The target was the nucleoside 2-deoxyribosyltransferase-like protein from Paenibacillus.

Target sequence: MLSVIVLGFRMEDVVNIPEIAWAFPDTSASSSLSGREYALIVDKMVDQADVVLVNLQRTGFSCTEVVVMHQAFKQHKFILGVGVQASEPLIDSFVSKQVVELSSAIQHMQKHYMLISQS

Starting minibinder sequence: HSPEERRMIRRIIRVLRRYKAKAERDVSALRAGENPDPAEILFLIAVIRAILRVAAPYAAKDPEVRRLYTELSAVNEELIALHIAAEEAQ

Structure prediction before any mutation:
Amino acid sequence: MLSVIVLGFRMEDVVNIPEIAWAFPDTSASSSLSGREYALIVDKMVDQADVVLVNLQRTGFSCTEVVVMHQAFKQHKFILGVGVQASEPLIDSFVSKQVVELSSAIQHMQKHYMLISQS
Amino acid sequence: HSPEERRMIRRIIRVLRRYKAKAERDVSALRAGENPDPAEILFLIAVIRAILRVAAPYAAKDPEVRRLYTELSAVNEELIALHIAAEEAQ
Repeated sequence: MLSVIVLGFRMEDVVNIPEIAWAFPDTSASSSLSGREYALIVDKMVDQADVVLVNLQRTGFSCTEVVVMHQAFKQHKFILGVGVQASEPLIDSFVSKQVVELSSAIQHMQKHYMLISQS
Repeated sequence: HSPEERRMIRRIIRVLRRYKAKAERDVSALRAGENPDPAEILFLIAVIRAILRVAAPYAAKDPEVRRLYTELSAVNEELIALHIAAEEAQ
């Protein structure tokens, strides 16, 4: 199963695909967690991830999103950007590949790894 | 093993062989000083990691799965190392 962190899309925006485990850092946040506890969860999420999927069609990124992208970049993870070049040069420097729209990103990931899937 | 398990083992062997060949091509290209697309290499590494996680339970059950698992894991480690070295040289 391909482990994918999703930044800037909602769970409703991605389709349920048996070969993909979608992870949403925002849904892991809780008002009962300290910032340090949350940071450890995010670190674990990045360590376990194979791919980071990021919505570039925005002007603002949260601290969590930037930390996730930077850590994934440092770990040589595949970072797939959806949209045209972001207005932030630093964010663009993290991105491995850009596609025009979300459907193209999903198709790209499906095309090469569905061979072992069991429904 | 059950018939369903044997079918899964055969499928896993086919996929392990296919992705080993893909990884070996990229290793050879990087060693030859070619410049394969770094984004496609990173994606292949990600897919191989996912394939190895699916195959791992069957490596204890089938000697050919165990052999291919070990070989693909080794090739993928080499691919990652060559990719990192190429990125650092730029």

All structures, and the effect of every mutation, came from a model's predictions of the interface rather than from measurement.

## Mutant 1: R14Y

R14Y, in the binder's first helix, left predicted affinity essentially unchanged. Neither the charged arginine nor the aromatic tyrosine made lasting contact with the target, which probably explains the indifference. The starting design remained the incumbent, the best design so far.

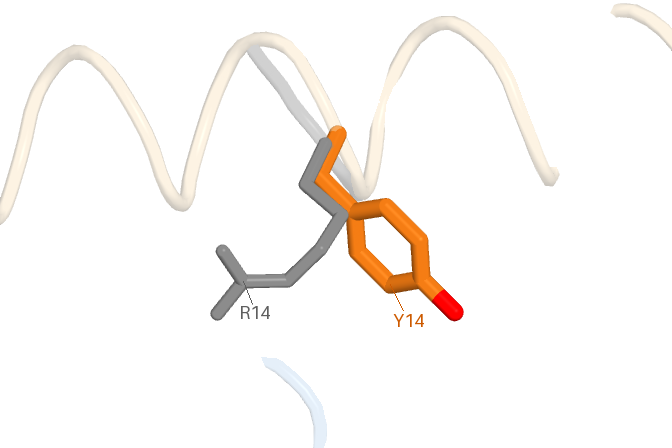
R14Y, with no target residue near enough to draw; close-ups show the old side chain in gray, the new one in orange and target residues in blue. Here and below, any dashes link polar atoms that lie close in one sampled model; only those that persist from model to model count as bonds in the text.

## Mutant 2: V54D

The V54D mutant, altered in the second helix, came out ahead in the prediction. Val54 had only grazed the target's Met1, whereas Asp54 hydrogen-bonded to both the backbone of Met1 and the target's Tyr113. A carboxylate can accept hydrogen bonds and valine's side chain cannot, so the mutation probably put unused polar partners to work. The binder's Arg11 also settled against the target's Ser119. This mutant became the incumbent.

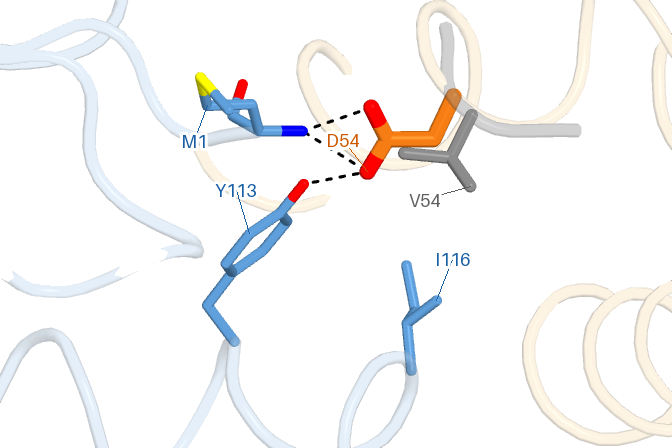
V54D beside the target's Met1, Tyr113 and Ile116.

## Mutant 3: I45R

With I45R, also in the second helix, predicted affinity was higher. Ile45 had made no consistent contact, but Arg45 formed hydrogen bonds to the backbone of the target's Gln75 and His76, where a helix gives way to a loop. Arginine is long and rich in hydrogen-bond donors, which likely suited the carbonyls exposed at such a helix end.

Elsewhere, the binder's Arg49 gained a hydrogen bond to the backbone of the target's Asp47, and the binder's Ile80 came to rest against the target's His76. The new incumbent carried both V54D and I45R.

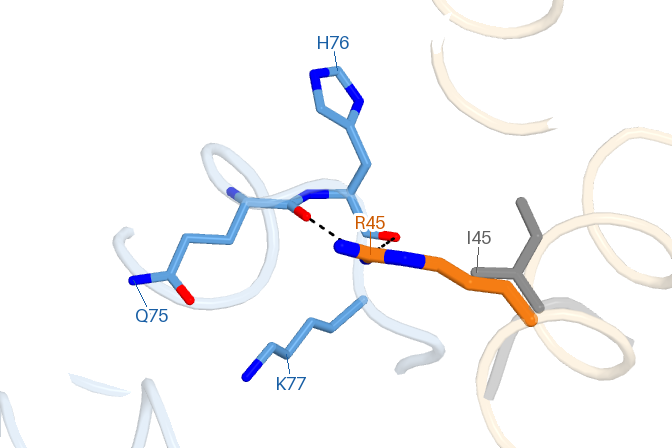
I45R with Gln75, His76 and Lys77 of the target.

## Mutant 4: R45E

Reversing the charge at that position with R45E was predicted to be damaging. Glu45 merely brushed the target's His76, and both backbone hydrogen bonds made by Arg45 disappeared. The binder's Arg49 also lost its bonds to the backbone of the target's Asp47 and Ala49, although it moved away from the like-charged target residue Lys77.

Neither charged glutamate nor the original isoleucine has a side-chain donor to offer a carbonyl, a plausible reason why both trailed arginine. Arg45 was kept.

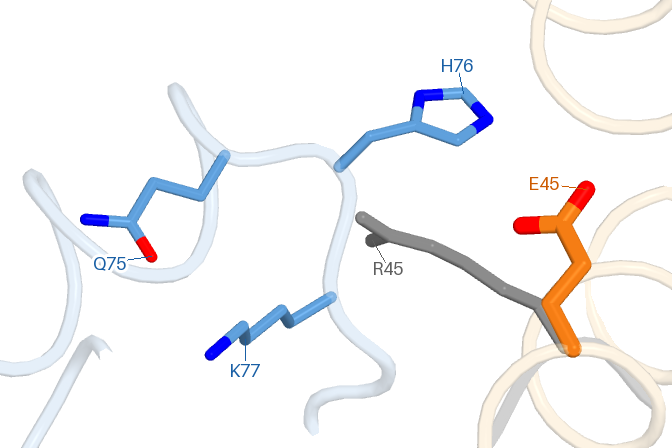
R45E near the target's Gln75, His76 and Lys77.

## Mutant 5: Y19F

Y19F, in the first helix, was predicted to be tolerated. Removing the hydroxyl cost the hydrogen bond from Tyr19 to the backbone of the target's His112, and Phe19 lay against the target's Leu115 instead. The contact between the binder's Arg11 and the target's Ser119 also lapsed. Either these interactions contributed little or the nonpolar contact compensated for them. With no gain, the incumbent stood.

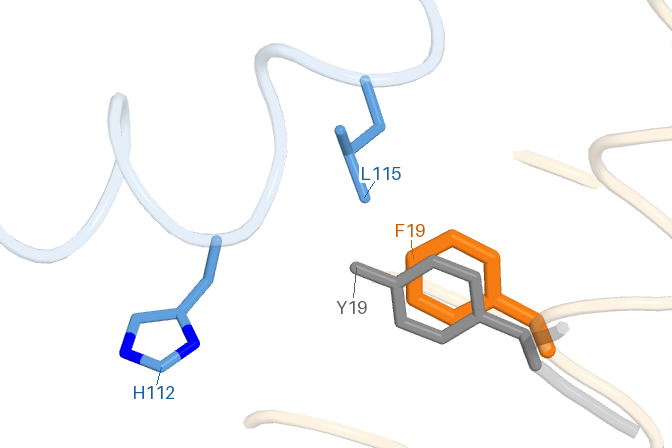
Y19F alongside His112 and Leu115 of the target.

## Mutant 6: A46V

A46V, in the second helix, underperformed in silico. Ala46 had sat against the target's Asp50, and Val46 touched both Asp50 and Lys77, while the binder's Arg18 reached the target's Leu115. However, the binder's Arg45 lost its hydrogen bonds to the target's Gln75 and His76, and Arg49 lost its bond to the target's Asp47.

The branched valine may have taken up enough extra room to hold the neighbouring arginines away from the target's backbone. Ala46 was retained.

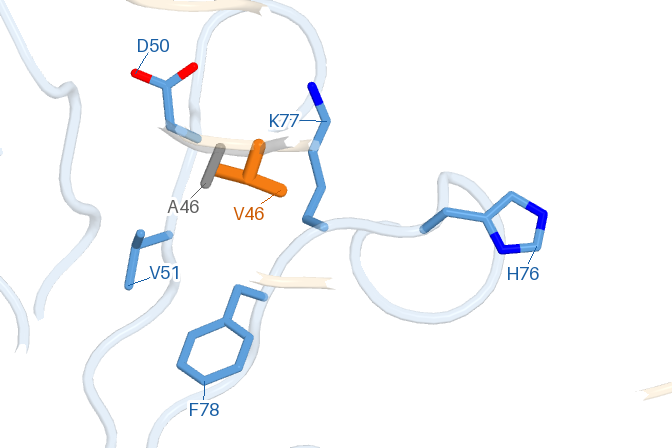
A46V among the target's Asp50, Val51, His76, Lys77 and Phe78.

## Mutant 7: R14Y

Tried again, now alongside Asp54 and Arg45, R14Y made no appreciable difference to the prediction. As before, neither side chain engaged the target consistently. The binder's Arg11 slipped off the target's Ser119 at no evident cost, suggesting that this contact was dispensable. The incumbent kept Arg14.

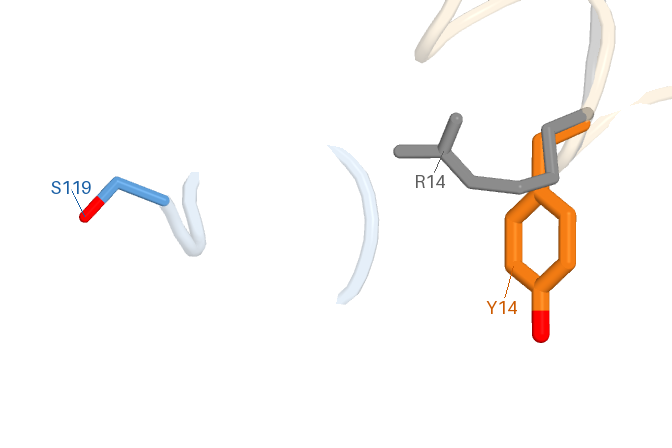
R14Y with the target's Ser119.

## Mutant 8: E87Q

The E87Q mutant, altered in the third helix, was predicted to bind about as well as the incumbent. Glu87 had only skimmed the target's His76, and the neutral glutamine had no regular partner. The negative charge seemed to matter little at this edge of the interface, and the mutation was not adopted.

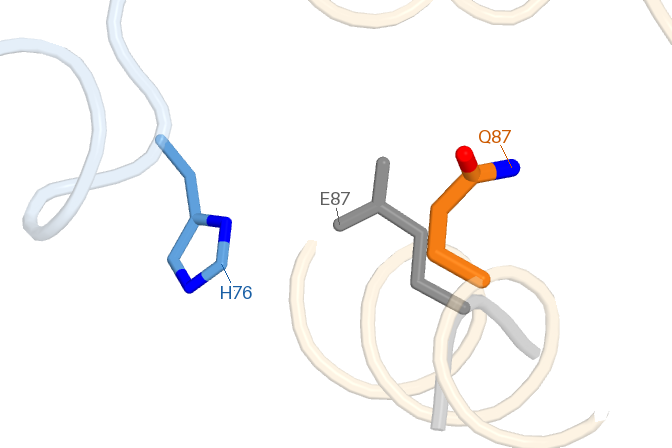
E87Q near His76 of the target.

## Mutant 9: V15K

Predicted affinity held steady with V15K, in the first helix. Val15 had leaned on the target's Leu115, whereas Lys15 made only glancing contact with the target's Tyr113. Burying a charge is usually costly, so this position was probably exposed enough for lysine's amino group to stay in water. Val15 remained in the incumbent.

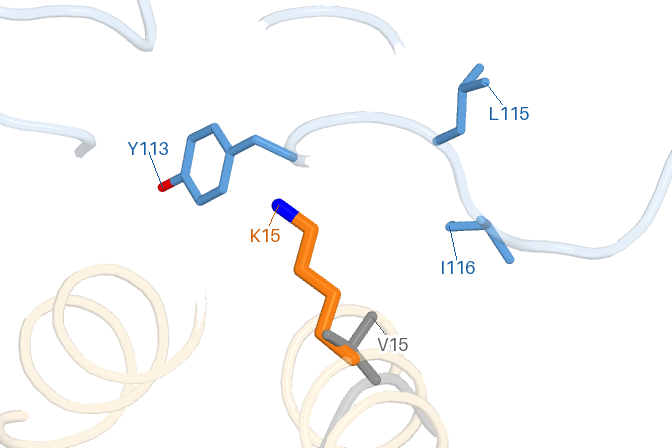
V15K with the target's Tyr113, Leu115 and Ile116.

## Mutant 10: Y19M

Y19M came out level with the incumbent in the prediction. The hydrogen bond to the backbone of the target's His112 was lost, and the flexible Met19 nestled against the target's Ile116. The binder's Arg14 and Arg18 both gained hydrogen bonds to the target's Ser119, with no net benefit.

Together with Y19F, this suggested that position 19 needed neither the hydroxyl nor the ring when nonpolar contact was available. Tyr19 stayed.

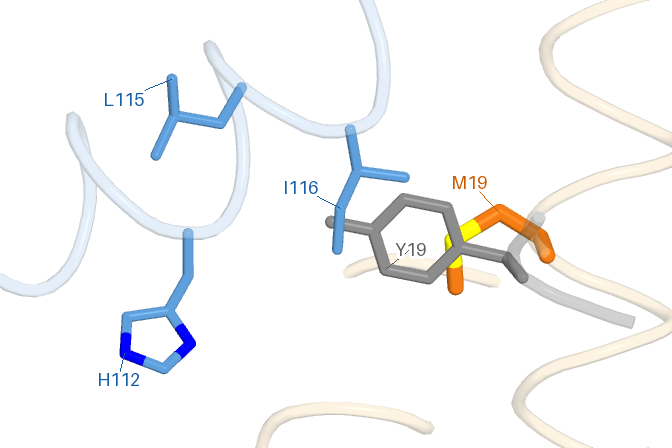
Y19M beside the target's His112, Leu115 and Ile116.

## Mutant 11: E77R

The charge reversal E77R, in the third helix, was neutral in silico. Neither Glu77 nor Arg77 had a persistent partner on the target, so the sign of the charge probably mattered little. A new contact between the binder's Ile12 and the target's Ile116 brought no detectable advantage, and the incumbent was unchanged.

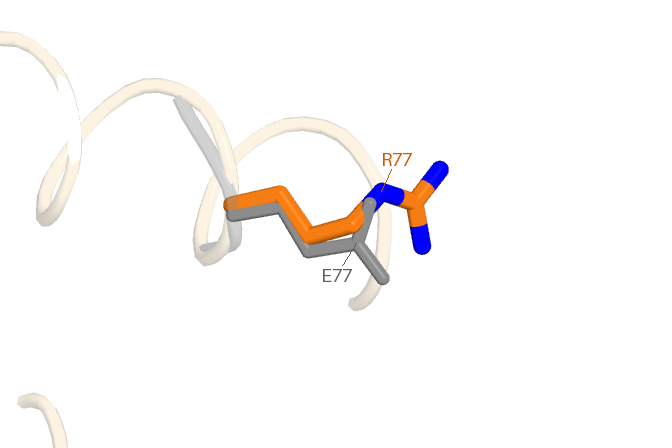
E77R, with no target residue close enough to be shown.

## Mutant 12: R18H

R18H, in the first helix, was predicted to bind neither better nor worse. Arg18 had lacked a stable contact, while His18 lay against the target's Met114. The binder's Val15 also met Met114, and Tyr19 hydrogen-bonded to its backbone. In addition, the binder's Ile12 touched the target's Ile116.

The contacts alone did not explain why these additions brought no benefit, though the first helix may have had several similarly favourable ways to sit. The mutation was not carried forward.

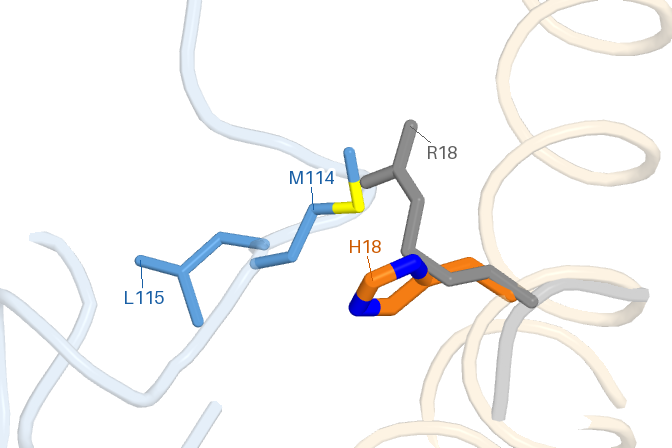
R18H next to Met114 and Leu115 of the target.

## Mutant 13: L42M

The prediction put L42M, in the second helix, behind the incumbent. Leu42 had fitted against the target's His76 and Phe78, and Met42 kept both contacts while adding the target's Lys77. The only contact lost, from the binder's Arg11 to the target's Ser119, had also vanished in tolerated mutants.

The contacts therefore offered no clear explanation. Possibly the compact, branched leucine matched this aromatic patch better than the longer, more flexible methionine. Leu42 was kept.

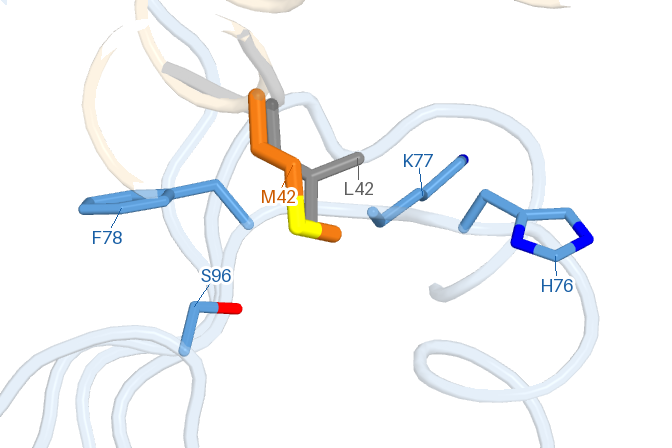
L42M with the target's His76, Lys77, Phe78 and Ser96.

## Mutant 14: E87R

For E87R, in the third helix, predicted affinity stayed about the same. Arg87 gave up the faint contact between Glu87 and the target's His76, so negative, neutral and positive side chains had all fared alike here.

The binder's Asp54 also lost its hydrogen bond to the target's Tyr113, hinting that this bond alone did not account for the benefit of V54D. The incumbent stood.

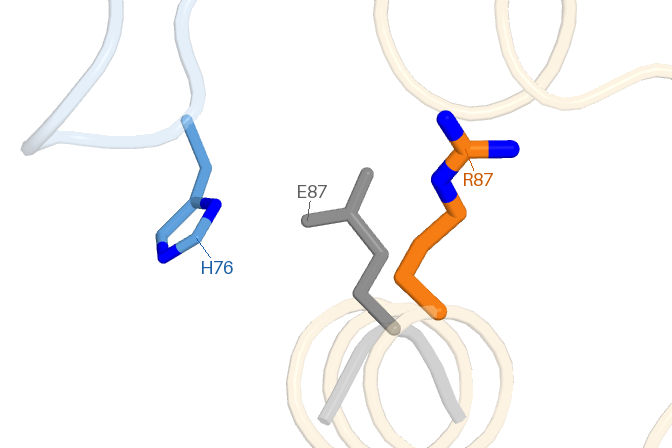
E87R near the target's His76.

## Mutant 15: I51M

I51M, in the second helix, was tolerated in the prediction. Ile51 had been only lightly in touch with the target's Tyr113, and the longer Met51 rested on the target's Ile116. Exchanging one nonpolar contact for another apparently changed little, and Ile51 was retained.

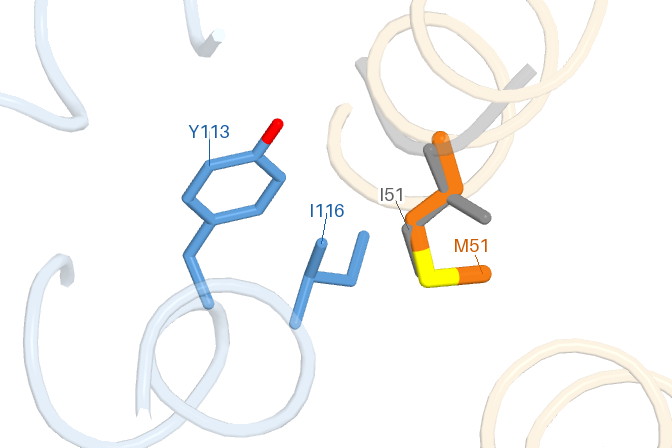
I51M beside Tyr113 and Ile116 of the target.

## Mutant 16: I51F

The I51F mutant performed on a par with the incumbent in silico. Like methionine, Phe51 reached the target's Ile116, in place of isoleucine's marginal contact with the target's Tyr113. The site seemed roomy enough for varied hydrophobic shapes without rewarding extra bulk. The mutation was not kept.

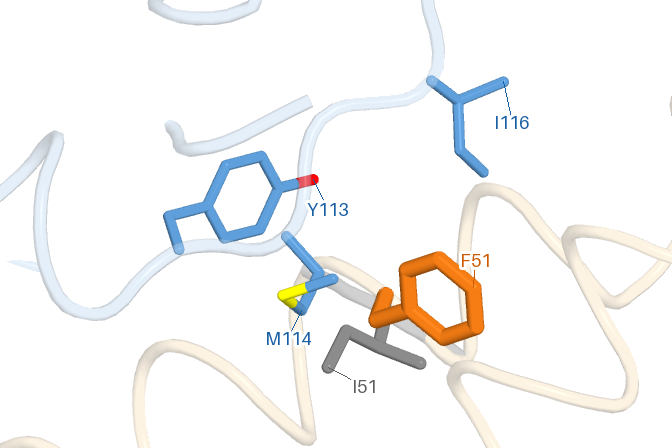
I51F with the target's Tyr113, Met114 and Ile116.

## What the predictions favored

The best design was Mutant 3, carrying V54D and I45R. It was predicted to bind far better than the starting design, with a confidently modelled interface.

Final sequence: HSPEERRMIRRIIRVLRRYKAKAERDVSALRAGENPDPAEILFLRAVIRAILRDAAPYAAKDPEVRRLYTELSAVNEELIALHIAAEEAQ

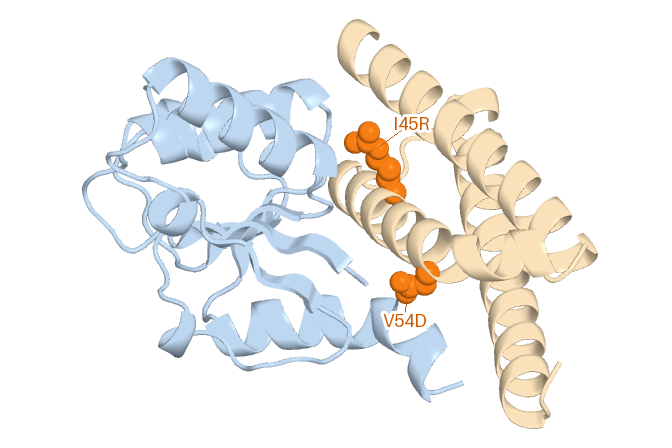
The final complex, with the target in pale blue, the binder in pale orange and the side chains that differ from the start as orange spheres.

The binder's second helix carried most of the modelled interface. The predictions favored side chains there that could hydrogen-bond to the target's backbone: a long donor, arginine, at position 45 for Gln75 and His76, and an acceptor, aspartate, at position 54 for Met1, with Tyr113 as a further partner. They also preferred small alanine at position 46, against the target's Asp50, and leucine at position 42, against the target's His76 and Phe78.

Other contacts persisted from the start but were never tested by mutation. The binder's Arg49 and Arg53 formed salt bridges with the target's Asp50, and Glu40 formed one with the target's Lys97. The binder's Phe43 sat among the target's Phe78, His108, Met109 and His112, while Ala39, Ala50 and Ile84 met the target's Ser96, Leu2 and His76, respectively.

Binder positions 14, 15, 18, 19, 51, 77 and 87 accepted every substitution tried, and added contacts near the target's C-terminus were not enough by themselves to raise predicted affinity. The changes to avoid, according to the predictions, were an acidic side chain at position 45, the extra bulk of valine at 46 and methionine in place of leucine at 42.